Mutating a minibinder against a Vagococcus acetyltransferase

The most distinctive residue of this site on the Vagococcus acetyltransferase is a methionine at the end of a helix, a greasy side chain set among acidic neighbours. Beyond it lie strands and a loop carrying proline and aromatic rings. The binder was a helical miniprotein of 94 residues.

Target sequence: MKRATKEQGNQIFELYKTLINSQANLEPYFFKEAEQTKKFIKEMIMDELSDFLIVEEGNHVLGFLAIREVTSPEYPMFRKRKSAYILDLVVLPSQRRMGYAKELLESAISWQEERKLEYLELCVLSSNKEAQKLYESIGFEPFSHQMILKN

Starting binder: MRKLSKAEELFRKLTAEAAKKGYDASELQKYMREKGAKITAKEALEVFDYILDNIEDYVEEYKLTDEEKRRVYGLANSFKFWADKGYLRPGQEL

The two are predicted to dock like this:
């Protein structure tokens, strides 16, 4: 399991362009092409509860998985849980279908286990069938649905 | 940034104490209640934004180590995560 360093922030920024543009192409009604802010990336790297897990070749980052530790808020209806939340997963288009996305997900499981977190959680667009198949192959199951009524 | 209320200033101070104690966000939420910091989710998120935008001044003021500074980011981002998931509504008291 490899974790991004502060010096790799620019490579993370460039990979985010790929992820954001792919999302815009998949759901153009809701999303447009954009850049992730460098502020967000810095805050993730500075956050003790989060990491960018990476796959790399030499000094080149080929893909990342953004992950963070989450705890339940202190309200009566919430059971006390600690979990790992996968924010984003991206592999360079030229490096896809080489098992790197699965490798990153396996690294996320290791990250979760090291921190003794109870489960993994993520959100995936219902139209992203390829990602859903990957997550199901790892053992993820649907938990909830966000419903849209376009009038 | 607008001028912080007394409750918001207390929350800002308790955040530094939580970072020193190694509290997670749930423990900070409980700690602020014990200390009487009555603020809304919106106010707490605004205080966190103020802290992070001025992080080096905050670190100097409370004599935070690098590890404690990283915990401040963790606390702030945990509350932001709660808000993003809909666990906190803007006017909801923490």

All structures and binding changes described here came from computation, and none was measured.

The binder's fourth helix ran across the site. Its Lys69, Arg70, Arg71, Tyr73, Asn77 and Lys80 met the target between Glu43 and Glu48, around that methionine, Met46. Its Phe81 lay against target Val70 and Tyr85, while its Trp82, second helix and tail engaged the target from Thr71 to Phe78. Each mutant was built on the best binder so far, the incumbent, and compared with it.

R71E presumably made the binder far inferior to the incumbent. Binder Arg71 had rested against target Glu48 in a salt bridge, and with glutamate there the complex could not be placed reliably. The likely reason was that an attraction had become a repulsion beside an acidic loop.

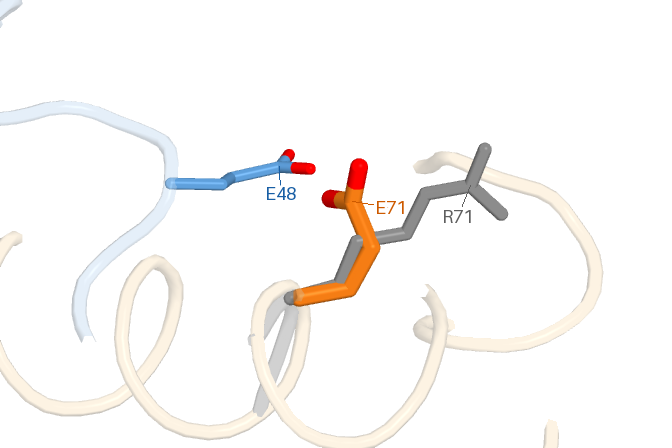
R71E overlaid on the earlier pose near target Glu48, with the old side chain gray, the new one orange and target residues blue. In every panel, a dashed line is a polar contact in that particular model; the discussion ignores those that don't recur across predictions.

When R33H+S78D+L94M was modelled, the complex was strongly destabilized, and no dependable arrangement emerged. Binder Arg33 had hydrogen-bonded to the backbone of target Glu74, Ser78 had grazed target Leu49 and Arg68, and Leu94 had brushed target Tyr75. Histidine may have been too short, or aspartate costly to bury, but the effects could not be separated.

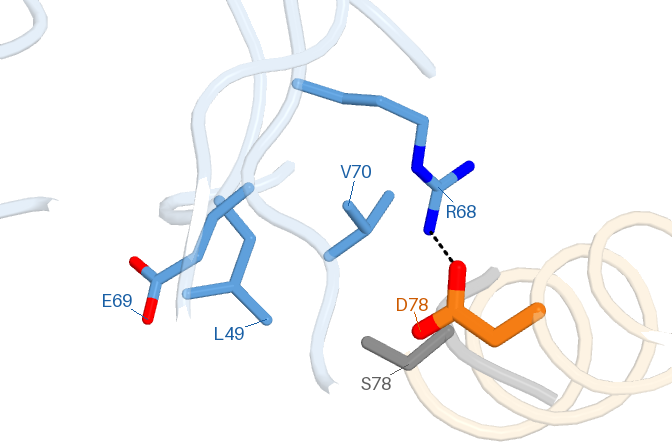
S78D with target Leu49, Arg68, Glu69 and Val70.

K80R was a predicted improvement and became the incumbent. Like the lysine, binder Arg80 formed a salt bridge with target Glu43, although it also came near the like charge of target Lys39, and binder Gln92 lost its hydrogen bond to target Tyr75. The contacts did not plainly explain the gain; perhaps the broader guanidinium group paired better with the carboxylate.

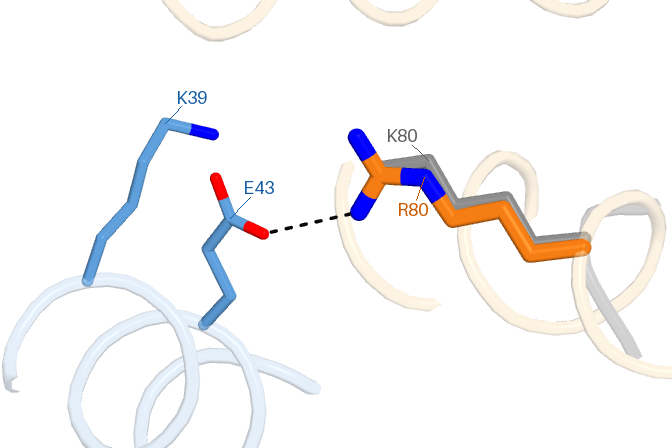
K80R with target Lys39 and Glu43.

The W82Y mutant was expected to lose affinity. Binder Tyr82 kept both the tryptophan's hydrogen bond to the backbone of target Thr71 and its contact with target Ser72 and Pro73. With the same partners the cause was unclear, though the larger indole may have covered the loop more fully.

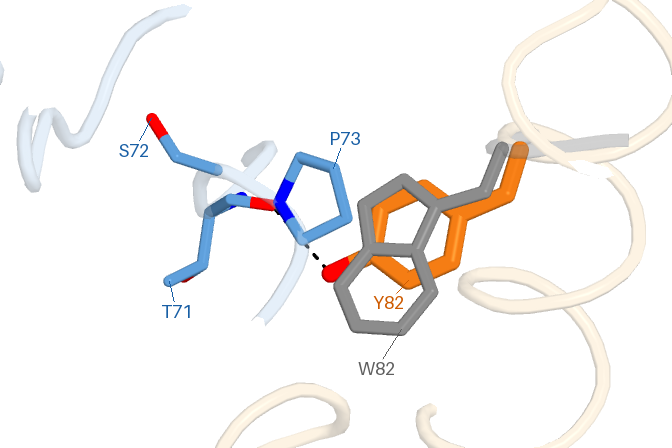
W82Y with target Thr71, Ser72 and Pro73.

Q92W presumably left binding on par with the incumbent, and it was not kept. Glutamine and tryptophan both lay against target Tyr75, so a large ring at this point in the binder's tail seemed to add little.

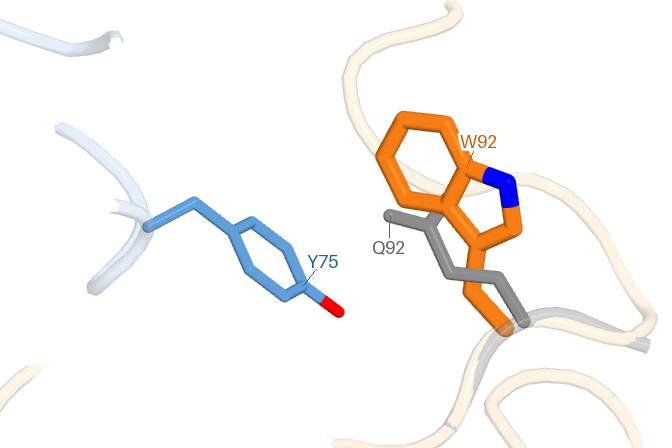
Q92W with target Tyr75.

Modelling R71Y+W82H+L94W greatly destabilized the complex, leaving its geometry uncertain. The binder gave up the charge that paired with target Glu48, shrank the ring over target Ser72 and Pro73, and added bulk near target Tyr75. The first two changes echoed earlier losses at those positions, though neither was isolated here.

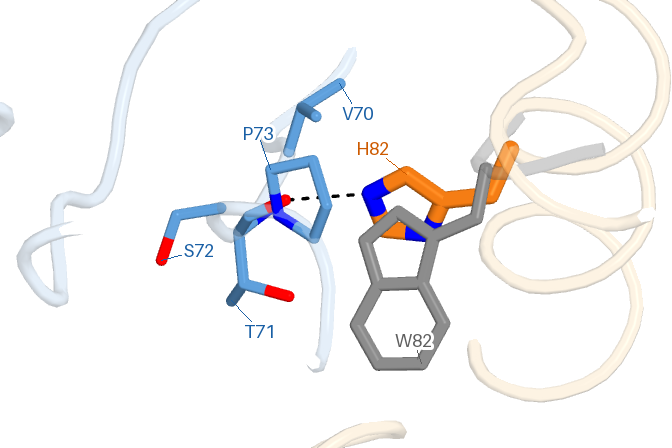
W82H with target Val70, Thr71, Ser72 and Pro73.

K69Y+Y73E was a large predicted setback, with no trustworthy docking. Binder Lys69 had leaned on target Met46, and Tyr73 had covered target Glu43, Met46 and Asp47. A glutamate between two acids, in place of a ring against methionine, was a plausible culprit, but losing the lysine could also have mattered.

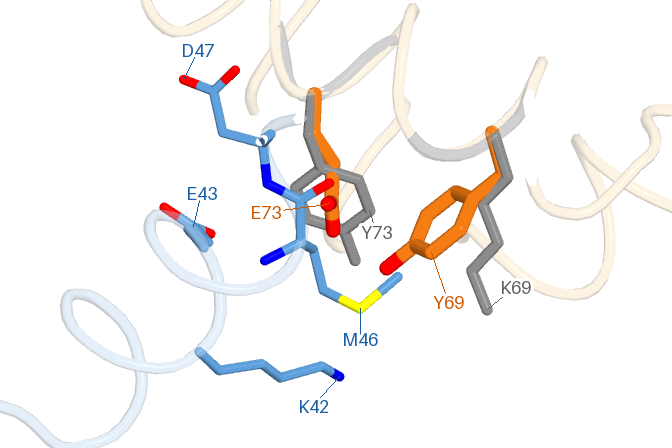
Y73E and K69Y overlaid on the earlier pose, with target Lys42, Glu43, Met46 and Asp47.

The R70E+K85R mutant was expected to lose much of its affinity. Binder Arg70 had hydrogen-bonded to the backbone of target Ile45 and lain along Met46 and Glu48; glutamate retained only the methionine contact. Binder Arg85 preserved the lysine's salt bridge to target Glu121, so suspicion fell on the charge reversal. New contacts from binder Leu52 to target Glu43 and binder Gln92 to target Tyr75 did not compensate.

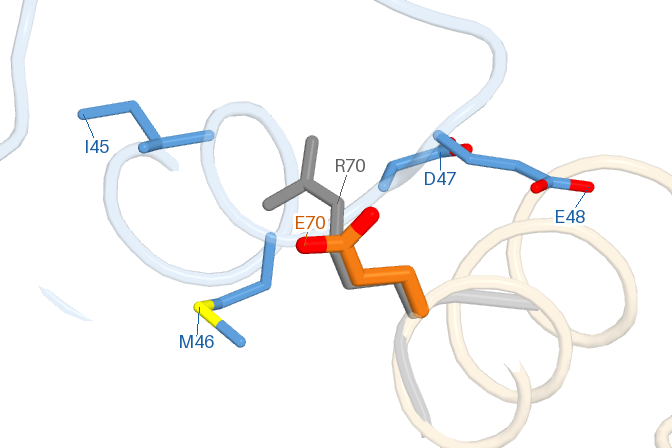
R70E with target Ile45, Met46, Asp47 and Glu48.

L52V+R70Y+R71I presumably made a far weaker binder, whose position on the target was unresolved. Binder Leu52 had only skimmed target Glu43, whereas both arginines had pressed against target Glu48. Replacing them with uncharged side chains probably left that acidic loop without a suitable partner.

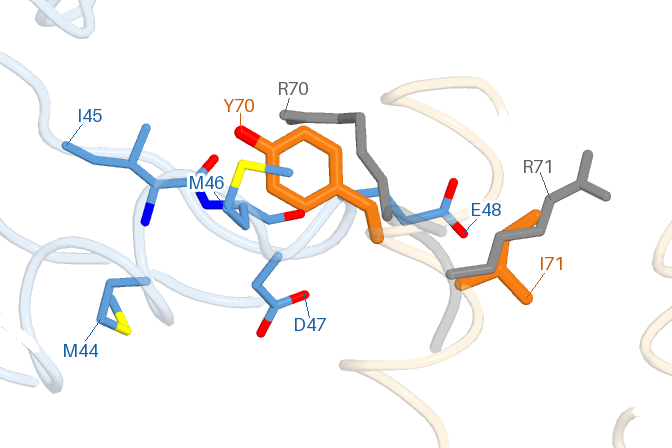
R70Y and R71I overlaid on the earlier pose, with the target from Met44 to Glu48.

With K21E+G74A, the modelled complex was stabilized, and both mutations joined K80R in the incumbent. Binder position 21 made no lasting target contact either way. Binder Gly74 had only grazed target Asp47, Leu49 and Arg68, while alanine nestled against Leu49 and hydrogen-bonded through its backbone to Arg68. Binder Ser26 and Gln92 also gained hydrogen bonds to target Lys80 and Tyr75, respectively. A methyl group filling a gap and steadying the helix was an attractive explanation, although alanine was never tested alone.

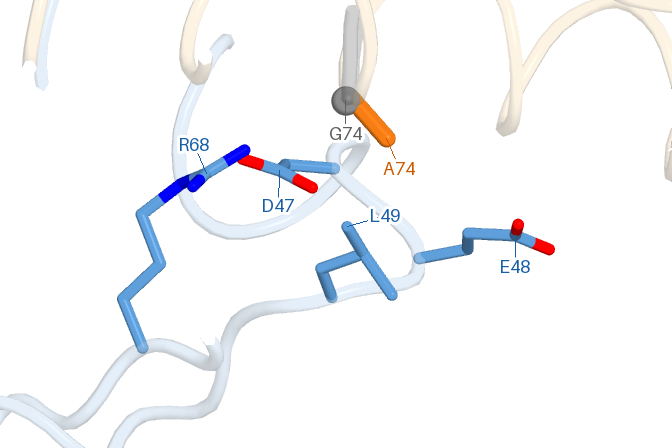
G74A with target Asp47, Glu48, Leu49 and Arg68.

F81I+W82I+Q92M amounted to a severe computed setback, with no credible binding mode. Binder Phe81 had lain against target Val70 and Tyr85, Trp82 had spanned target Thr71 to Pro73, and Gln92 had hydrogen-bonded to target Tyr75. Branched isoleucines probably could not replace two flat rings, and neither could supply the indole's hydrogen bond.

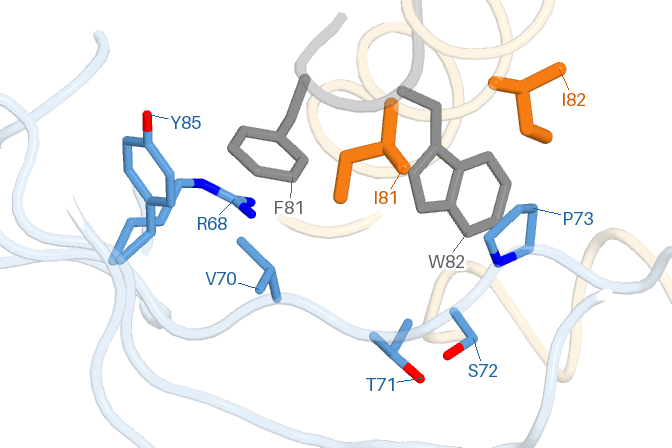
F81I and W82I overlaid on the earlier pose, with target Val70, Thr71, Ser72, Pro73 and Tyr85.

The D24Y+R71N+W82I mutant was predicted to lose affinity heavily and could not be docked with assurance. It removed the salt bridges from binder Asp24 to target Lys82 and from binder Arg71 to target Glu48, along with the tryptophan over the proline loop. Any of these could have contributed.

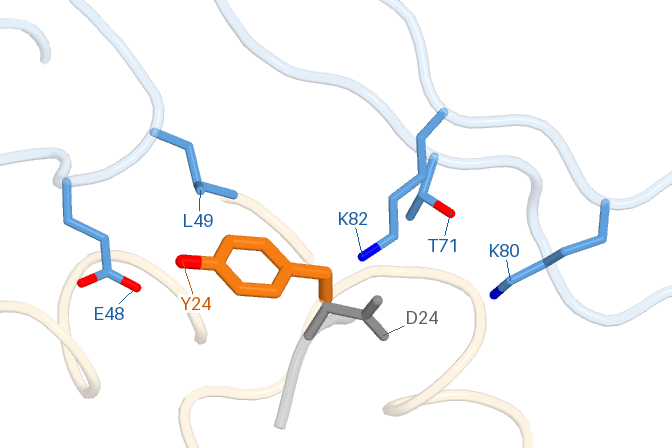
D24Y overlaid on the earlier pose, with target Thr71, Lys80 and Lys82.

D24T+A74E presumably left the binder far inferior to the incumbent. Binder Thr24 lost the aspartate's salt bridge to target Lys82. Binder Glu74 kept the alanine's contacts and even added a hydrogen bond to the backbone of target Glu48, but it brought negative charge close to target Asp47 and Glu48. Nearby, binder Arg70 lost its bond to target Ile45, and binder Arg71 no longer lay along target Glu48. Repulsion and the missing salt bridge probably outweighed the contacts gained.

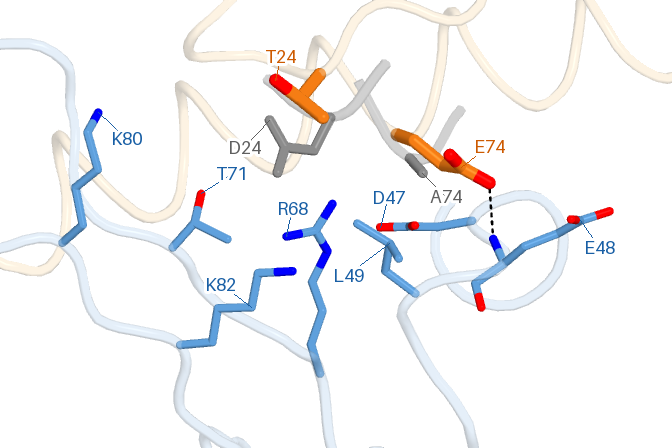
A74E and D24T with target Asp47, Glu48, Leu49, Arg68 and Lys82.

R80I sharply destabilized the modelled complex, and no convincing fit remained. Isoleucine removed the binder's like-charge approach to target Lys39, but also its salt bridge to target Glu43. Since lysine and arginine had both made that bridge, a long, positive side chain appeared to be needed.

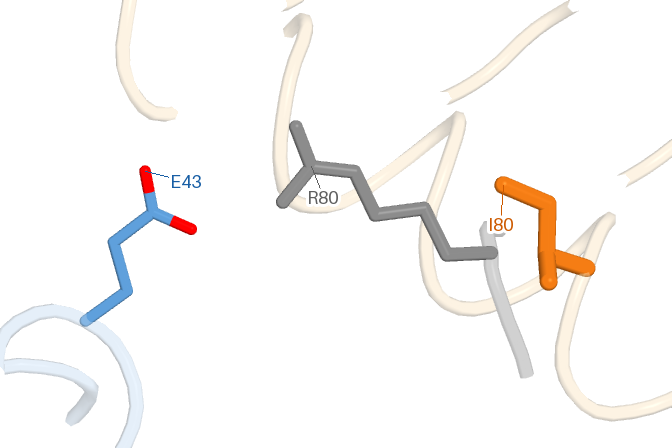
R80I with target Glu43.

F81H+K85Q+G91D was a computed improvement, and all three mutations entered the incumbent. Binder His81 kept a flat ring against target Val70 and Tyr85. Binder Gln85 traded the lysine's salt bridge with target Glu121 for a hydrogen bond and close contact with target Tyr85. Binder position 91 stayed clear of the target, and binder Lys30 lost a contact with target Glu74. A better fit around the tyrosine may have helped, but no single mutation could be credited.

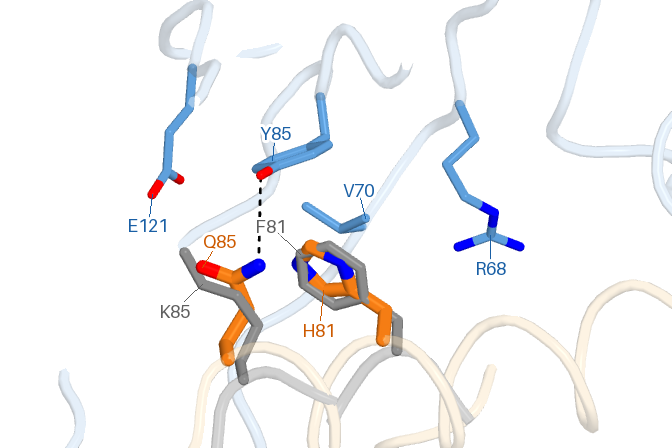
F81H and K85Q with target Arg68, Val70, Tyr85 and Glu121.

The L52R+Y73K mutant was expected to bind far more weakly, and its placement was unreliable. Binder Leu52 had contacted target Glu43, and Tyr73 had covered target Glu43, Met46 and Asp47. Adding positive charge near these acids was evidently not enough. Together with the mutant carrying Y73E, this suggested that the ring mattered, although both results involved a second mutation.

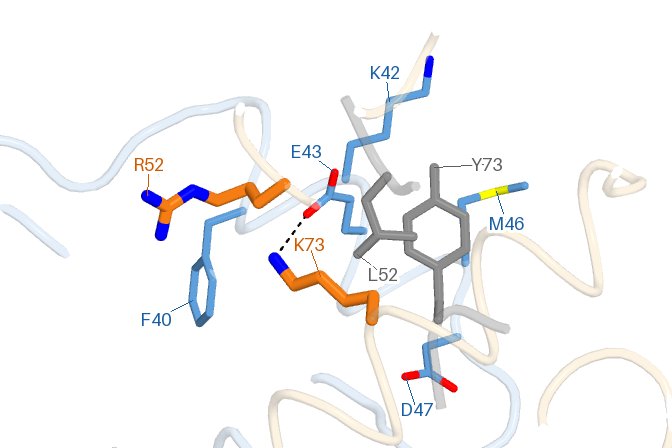
Y73K and L52R with target Lys42, Glu43, Met46 and Asp47.

The best design overall carried K21E+G74A+K80R+F81H+K85Q+G91D. It was predicted to bind far better than the starting binder, with a confidently modelled interface.

Final binder: MRKLSKAEELFRKLTAEAAKEGYDASELQKYMREKGAKITAKEALEVFDYILDNIEDYVEEYKLTDEEKRRVYALANSFRHWADQGYLRPDQEL

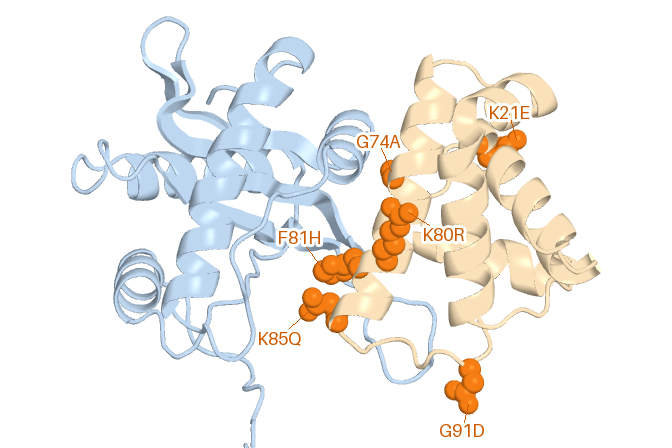
The final complex, with the target pale blue, the binder pale orange and side chains that differ from the start as orange spheres.

For this target, the predictions favored a helix presenting positive side chains to the acidic patch: binder Arg71 against target Glu48 and binder Arg80 against target Glu43, both supported by single mutations. They also favored tryptophan over tyrosine at binder position 82, along target Thr71 to Pro73. On the less direct evidence of combined mutations, they favored binder Arg70 and Tyr73 around target Met46, a small alanine at binder position 74 against target Leu49, and binder Asp24 paired with target Lys82. Target Tyr85 was well served by a flat ring at binder position 81 and a neutral hydrogen-bonding side chain at 85, with no apparent need for the salt bridge to target Glu121. The changes to avoid, by these predictions, were acids facing the target's Glu43 to Glu48 stretch, loss of the basic residues paired with it, and replacement of the interface rings with charged or branched side chains.